Nanobody mutants against a xylose isomerase-like TIM barrel protein

Target, a xylose isomerase-like TIM barrel domain-containing protein from an Acidobacteriota bacterium: MVNIAVDGEHSPYATDRAERDKAVAFSRQWVDAAVAIGSPCIRTNLPAAKDSKPKVERTADSLSRVVEYAAAKKIVVNLENDNPLSEDPFFLVKVIEKVNSPWLHALPDFANTLARYDEKHAYEGIDAMFAHAYCISHVKDGEPDEKGKLVHVDMAKTFGFLKQHGYKGYLSMEFDQPGDPYRGTAALIETTVKYLS

Starting nanobody, numbered sequentially: QVQLVETGGGLVQAGGSLRLSCVASGGTFSIKRMGWFRQAPGKERDFVAGIWWNADYTYYQDSVKGRFTISRDNAKNTVYLQMNSLKPEDTAVYYCKAKVYPIFSLGNYEYVWGRGTLVTVSS

This is the structural model for those sequences.
Amino acid sequence: MVNIAVDGEHSPYATDRAERDKAVAFSRQWVDAAVAIGSPCIRTNLPAAKDSKPKVERTADSLSRVVEYAAAKKIVVNLENDNPLSEDPFFLVKVIEKVNSPWLHALPDFANTLARYDEKHAYEGIDAMFAHAYCISHVKDGEPDEKGKLVHVDMAKTFGFLKQHGYKGYLSMEFDQPGDPYRGTAALIETTVKYLS
Amino acid sequence: QVQLVETGGGLVQAGGSLRLSCVASGGTFSIKRMGWFRQAPGKERDFVAGIWWNADYTYYQDSVKGRFTISRDNAKNTVYLQMNSLKPEDTAVYYCKAKVYPIFSLGNYEYVWGRGTLVTVSS
């Protein structure tokens, strides 16, 4: 099982309709790719618009068009906190709730918002995303921020959210730190097994 | 395999300008972000500037704000660093770094480094 996580170039919340249409078409293409390789899901983020800040209504409209297509093909769409202008987990939760479809879920990434938001906002937001998580989550114990400073994830807290919400999906190990990626990923797996046992 | 190639380094007098370029190539991939780091003799590699590929979002080391400008050309998979008002303390090997998703490897993003380009600022 492989997670398709290609970033798009067009924003689903742009005021320009042609831009939103391209964003929808891009996501539908990756739904078709998931069908072809037998993946039960795709991942999306929200590429930033040049003409607008994130807007719940336009984002929800665009994702509803993607989700309708995906549902017909039995593909779950997962929305990840993974763009500096649109990754606020509370915004993403509002979009998911507005679309209100069993084919749209959250994809919490343990670390992505810690570099951008204060610690309380980040962890409360990830907790809120886990209420909507289904297919896959991205497990990290840390990553360098944009300036190379290491951001550490409180693994006990984040696995606590996962357990509290009864998450049954896949856990994708992501080692985004300097050093040997094999050893880093192995340590992350050991930590994950520890917290899930 | 994704490779990064830097160009534009050289010798320049204090107060002068240089423009660095870094081209990402090799295979099929998407870029999440790119940036510049530098390493002065005897020091660790230090962040300079970065840019996200699918957002108008740039960020800078404080010591270069107002003097350096990062920009990108997505069609050419190229990031630029315009360095103005150069100082002797800007002397370093400048490295390009990218966070990329190699599409046919499916799974994880990778960090890739260039080989570096030397910038020497004389007083």

All structures and binding effects here were computed, and none was measured.

Mutant 1 changed the starting design, the first reference, by D56->G and N108->E. Binder D56 in CDR2 had rested against target K50, and N108 in CDR3 had grazed target M173 and E174. Predicted affinity was far lower than the reference's. No reliable pose emerged. Removing an acid beside a lysine and adding one near a glutamate could both have hurt.

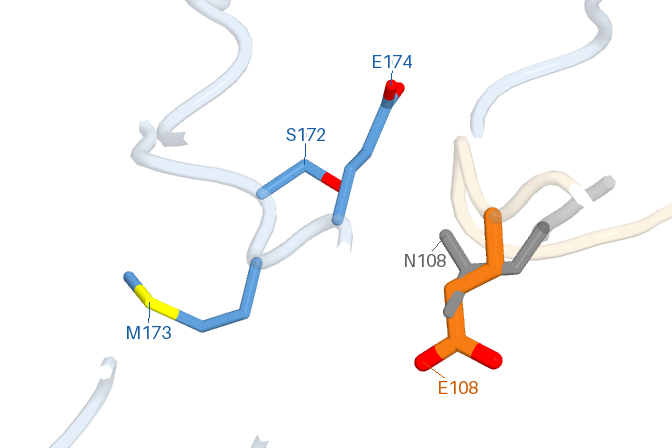
N108->E near target S172, M173 and E174, with the old side chain gray, the new one orange and target residues blue. Each close-up shows one of several predicted models, with close polar atoms joined by dashes; some don't hold up in repeat predictions, and the text doesn't count them.

Mutant 2 carried N54->L and L106->V. N54 in CDR2 had hydrogen-bonded to target N83 and the backbones of G8 and A48, while L106 in CDR3 had touched target V2. In short, much worse binding was predicted. The model found no convincing placement. Leucine cannot form side-chain hydrogen bonds, a possible cost in this polar spot.

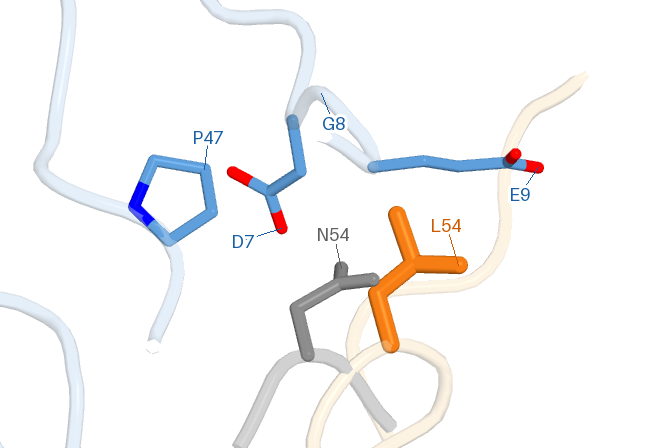
N54->L with target D7, G8, E9 and P47.

Mutant 3 combined K32->R and I103->V. K32 in CDR1 had formed salt bridges with target D7 and D82, close to the like-charged R43. I103 in CDR3 had brushed target V6 and W30. The binder ended up binding worse in the prediction. V103 packed against both neighbors, but R32 lost the D7 bridge and remained near R43, suggesting that lysine fitted between the acids better.

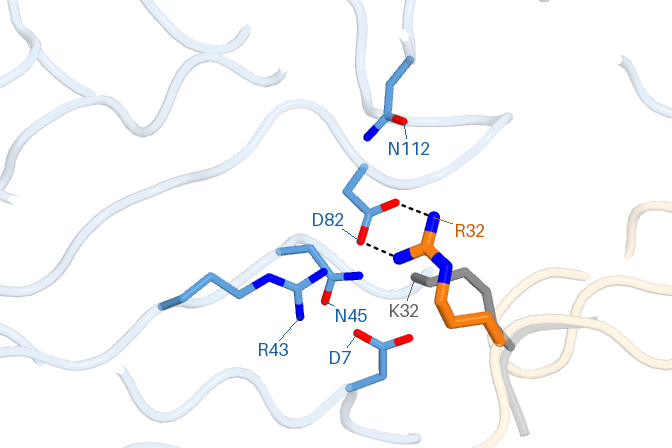
K32->R with target D7, R43, N45, D82 and N112.

Mutant 4 had A55->S and N108->G. A55 in CDR2 had packed against target P84 and L85, and N108 had lain at the edge of target M173 and E174. The changes likely made a looser binder than the reference. With no dependable pose, the cause was unclear, though glycine may have made CDR3 too flexible.

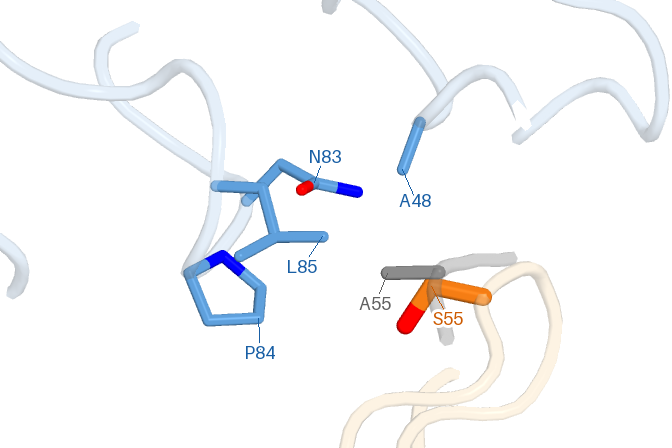
A55->S with target A48, N83, P84 and L85.

Mutant 5 made K32->E, R33->K, A55->G and N108->D. K32 had bridged target D7 and D82, and its CDR1 neighbor R33 had skimmed target P144 through E146. A55 had met target P84 and L85, and N108 had grazed M173 and E174. The computed affinity trailed the reference's by a wide margin. The pose was unresolved. A glutamate between two target aspartates was a plausible source of repulsion, though it was not tested alone.

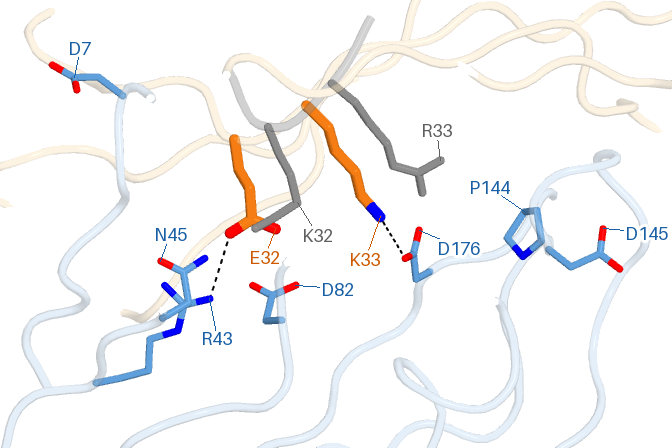
K32->E and R33->K with target D7, R43, N45, D82, P144, D145 and D176.

Mutant 6 paired R33->Y with Y57->V. R33 had made only glancing contact with target P144 through E146. Y57 in CDR2 had covered target P84 and L85 and hydrogen-bonded to R116. Predicted affinity was similar, and the reference stayed. Y33 leaned on target E146, while V57 kept the nonpolar packing without the R116 bond. That bond seemed dispensable, unless other gains offset it.

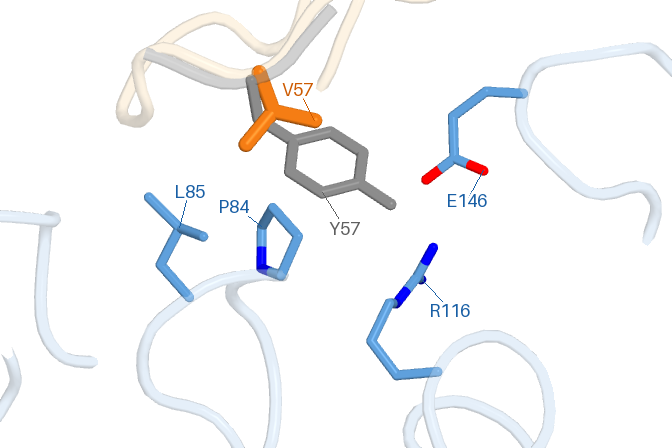
Y57->V with target P84, L85, R116 and E146.

Mutant 7 introduced N108->Y and Y111->H, both in CDR3. N108 had hardly reached target M173 and E174, and Y111 had rested on target D176. The upshot was likely better binding, and this became the reference. Y108 packed on target F175 and P181, a nonpolar surface suited to a ring. H111 fitted against target P144, D176 and Q177, hydrogen-bonding to both the side chain and backbone of D176. Binder G107 and Y109 also paired with the target F175 backbone, and R33 bonded to that of P144. These gains apparently outweighed lost contacts at target A5 and V6, but neither change could be credited alone.

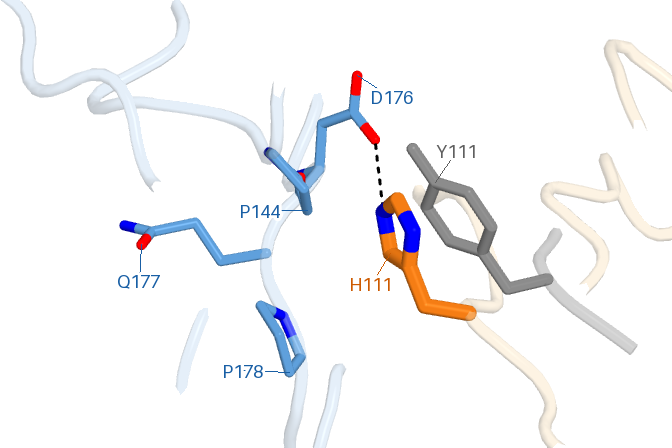
Y111->H with target P144, D176, Q177 and P178.

Mutant 8 carried Y108->G and H111->P. Y108 had lain on target F175 and P181, and H111 had held target D176 while touching P144 and Q177. As modelled, the binder ended up binding worse. The pose shifted, G108 only skimmed target S172 and E174, and P111 had no lasting contact. Glycine offers no side chain and proline no hydrogen-bond donor, so both anchors were probably lost.

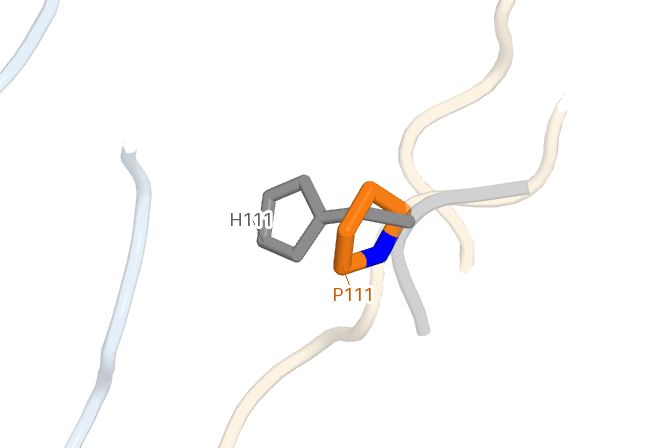
H111->P, with the old binder laid onto the new pose.

Mutant 9 made Y57->F and Y101->W. Y57 had touched target P84 and L85 and bonded to R116. Y101 in CDR3 had packed on target A5 and bonded to the N3 backbone. The binder was expected to be neither tighter nor looser, so neither change was kept. F57 packed on all three of its former partners, and W101 turned to target E174. As with valine, nonpolar contact at 57 appeared sufficient.

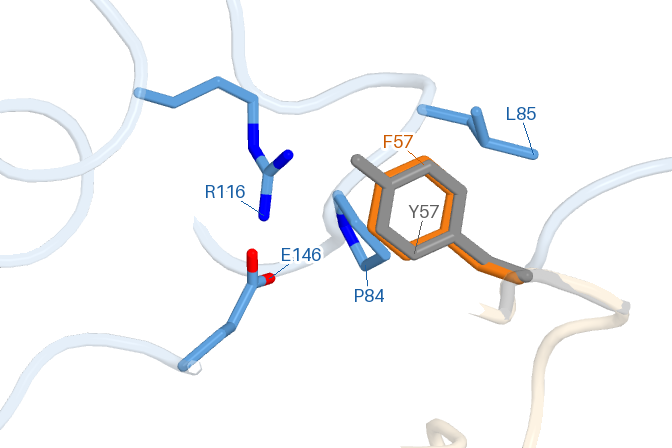
Y57->F with target P84, L85, R116 and E146.

Mutant 10 combined N54->T, K97->E, G107->I and H111->N. In this reference, N54 had lightly touched target D7 through E9, A48 and N83, and K97 at the base of CDR3 had grazed target P144. G107 had paired with the target F175 backbone, and H111 had bonded to D176. Predicted affinity fell below the reference's. In a shifted pose, T54 met target P47 and the A48 backbone, but E97 and I107 made no stable contacts, and N111 only brushed F175 through Q177. Bulk at 107 and the missing histidine ring may have unseated CDR3.

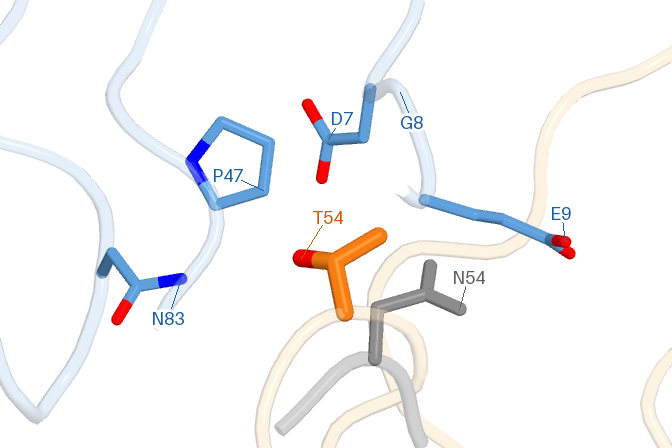
N54->T with target D7, G8, E9, P47 and N83.

Mutant 11 had D56->Q, K99->N, G107->M and Y109->L. D56 had touched target K50. K99 in CDR3 had formed a salt bridge with target D176, near the like-charged K140. G107 and Y109 had paired with the target F175 backbone, and Y109 had also packed on D176. Modelled affinity was far lower. No trustworthy pose was found. Losing the salt bridge and again crowding position 107 were possible causes.

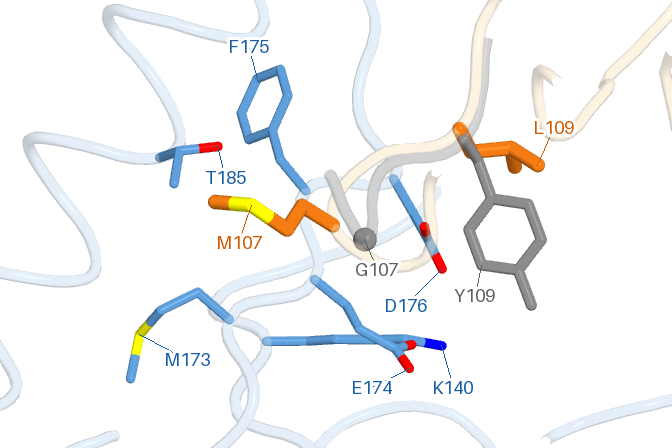
G107->M and Y109->L with target K140, M173, E174, F175, D176 and T185.

Mutant 12 carried W52->Y and H111->P. W52 in CDR2 had spanned target P84 and E146, hydrogen-bonding to the latter, and H111 had bonded to target D176. In brief, much worse binding was likely. The placement was uncertain. Proline again removed the histidine's bonding groups, and tyrosine may have spanned the gap less well than tryptophan.

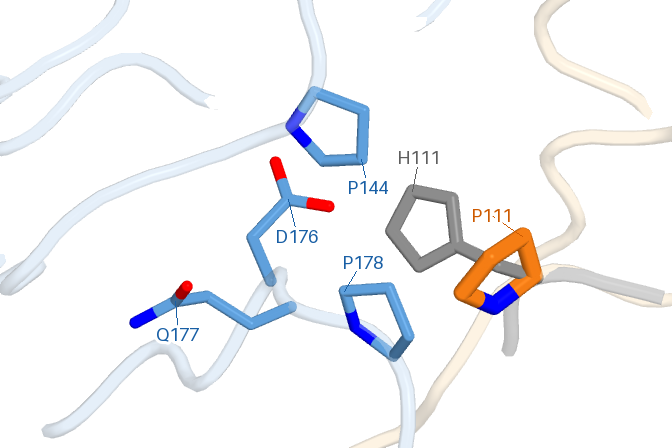
H111->P near target P144, D176, Q177 and P178, with the mutant laid onto the reference's pose.

Mutant 13 made A55->D and D56->Y. A55 had rested on target P84, and D56 on target K50. The binder ended up with better predicted binding and became the reference. D55 packed against target P47, A48 and P84 and hydrogen-bonded to N83 and the A48 backbone. Y56 kept the K50 contact. Aspartate probably reached polar partners beyond the range of alanine, serine or glycine, while the tyrosine ring could lie along the lysine's chain. Their separate contributions were unknown.

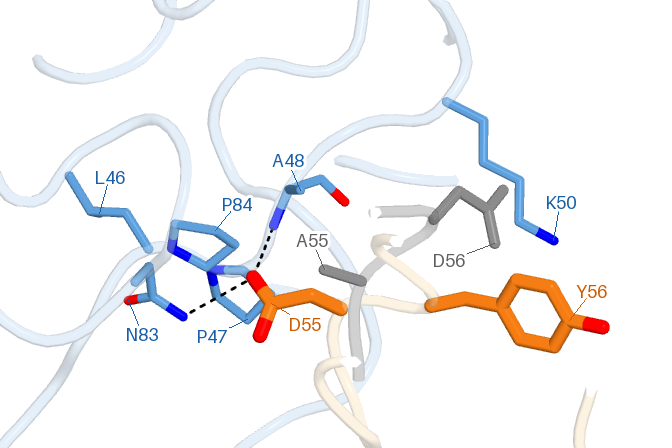
A55->D and D56->Y with target L46, P47, A48, K50, N83 and P84.

Mutant 14 altered CDR3 with V100->A, I103->V, L106->G and Y109->N. In the current reference, the first three had no persistent target contact. Y109 had packed on target E174 and D176 and paired with the F175 backbone. The changes likely made a tighter binder, and all four were carried forward. A100 still made no steady contact, but V103 paired with the target A5 backbone and packed on V6, and the G106 backbone bonded to target S172. N109 kept the F175 pairing and hydrogen-bonded to both acids, which leucine could not have done. Binder Y101 also gained contacts with target D7, and F104 with V2. Smaller side chains may together have let the loop settle closer. I103->V had also appeared in mutant 3, so it was no guarantee by itself.

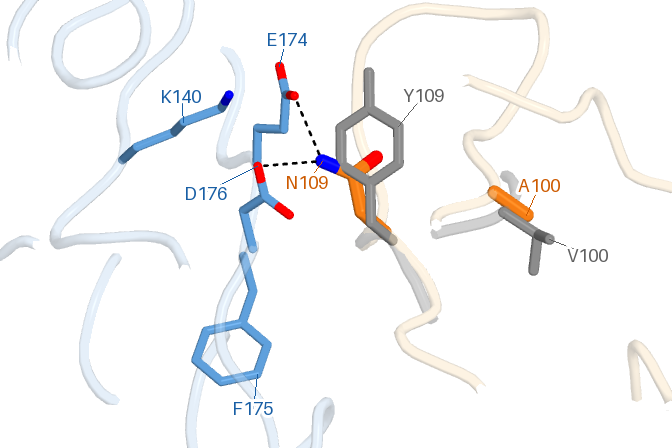
Y109->N and V100->A with target K140, E174, F175 and D176.

Mutant 15 paired Y59->E with Y108->V. Y59 in CDR2 had packed on target E146, and Y108 on target F175 and P181. The computed affinity lagged far behind the reference's. E59 gained a salt bridge with target K147 but left E146, V108 reached only P181, and binder Y101 lost target D7. The new charge pair apparently could not make up for the loss of two rings.

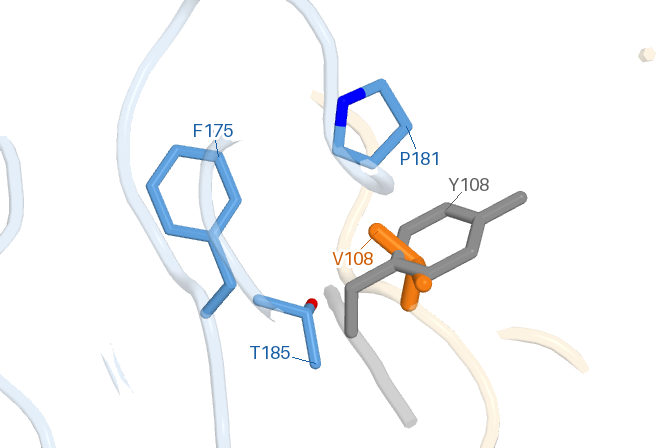
Y108->V with target F175, P181 and T185.

The best design was mutant 14, with a confidently modelled interface and far better predicted binding than the start. It held A55->D, D56->Y, V100->A, I103->V, L106->G, N108->Y, Y109->N and Y111->H.

Final sequence: QVQLVETGGGLVQAGGSLRLSCVASGGTFSIKRMGWFRQAPGKERDFVAGIWWNDYYTYYQDSVKGRFTISRDNAKNTVYLQMNSLKPEDTAVYYCKAKAYPVFSGGYNEHVWGRGTLVTVSS

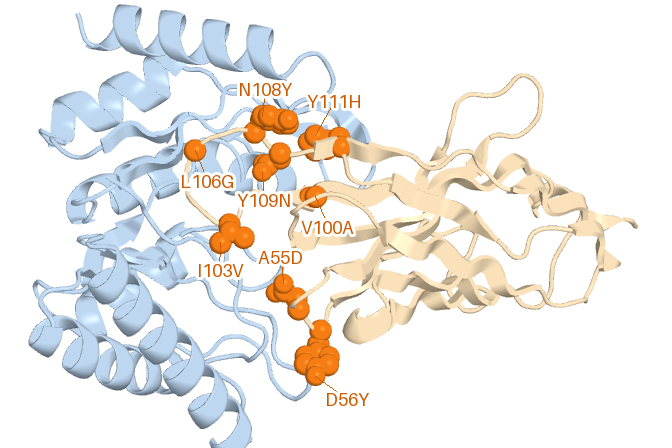
The final complex, with the target pale blue, the binder pale orange and side chains that differ from the start as orange spheres.

The predictions favored a CDR3 whose backbone bonded to two target stretches, N3 to A5 and S172 to F175, with valine at binder position 103 and glycines at 106 and 107. They favored an aromatic ring at 108 over target F175 and P181, and polar partners for the acids E174 and D176: binder K99, N109 and H111. Elsewhere, the preferred design had binder K32 between target D7 and D82, W52 and Y59 on target E146, D55 bonding to target A48 and N83, and Y56 against target K50. Position 57 accepted tyrosine, phenylalanine or valine over target P84 and L85.

Since changes always came in groups, the warnings were tentative. The predictions disfavored designs with arginine or glutamate at 32, bulk at 107, small or acidic residues at 108, or proline or asparagine at 111, as well as those that replaced W52, N54 or Y59.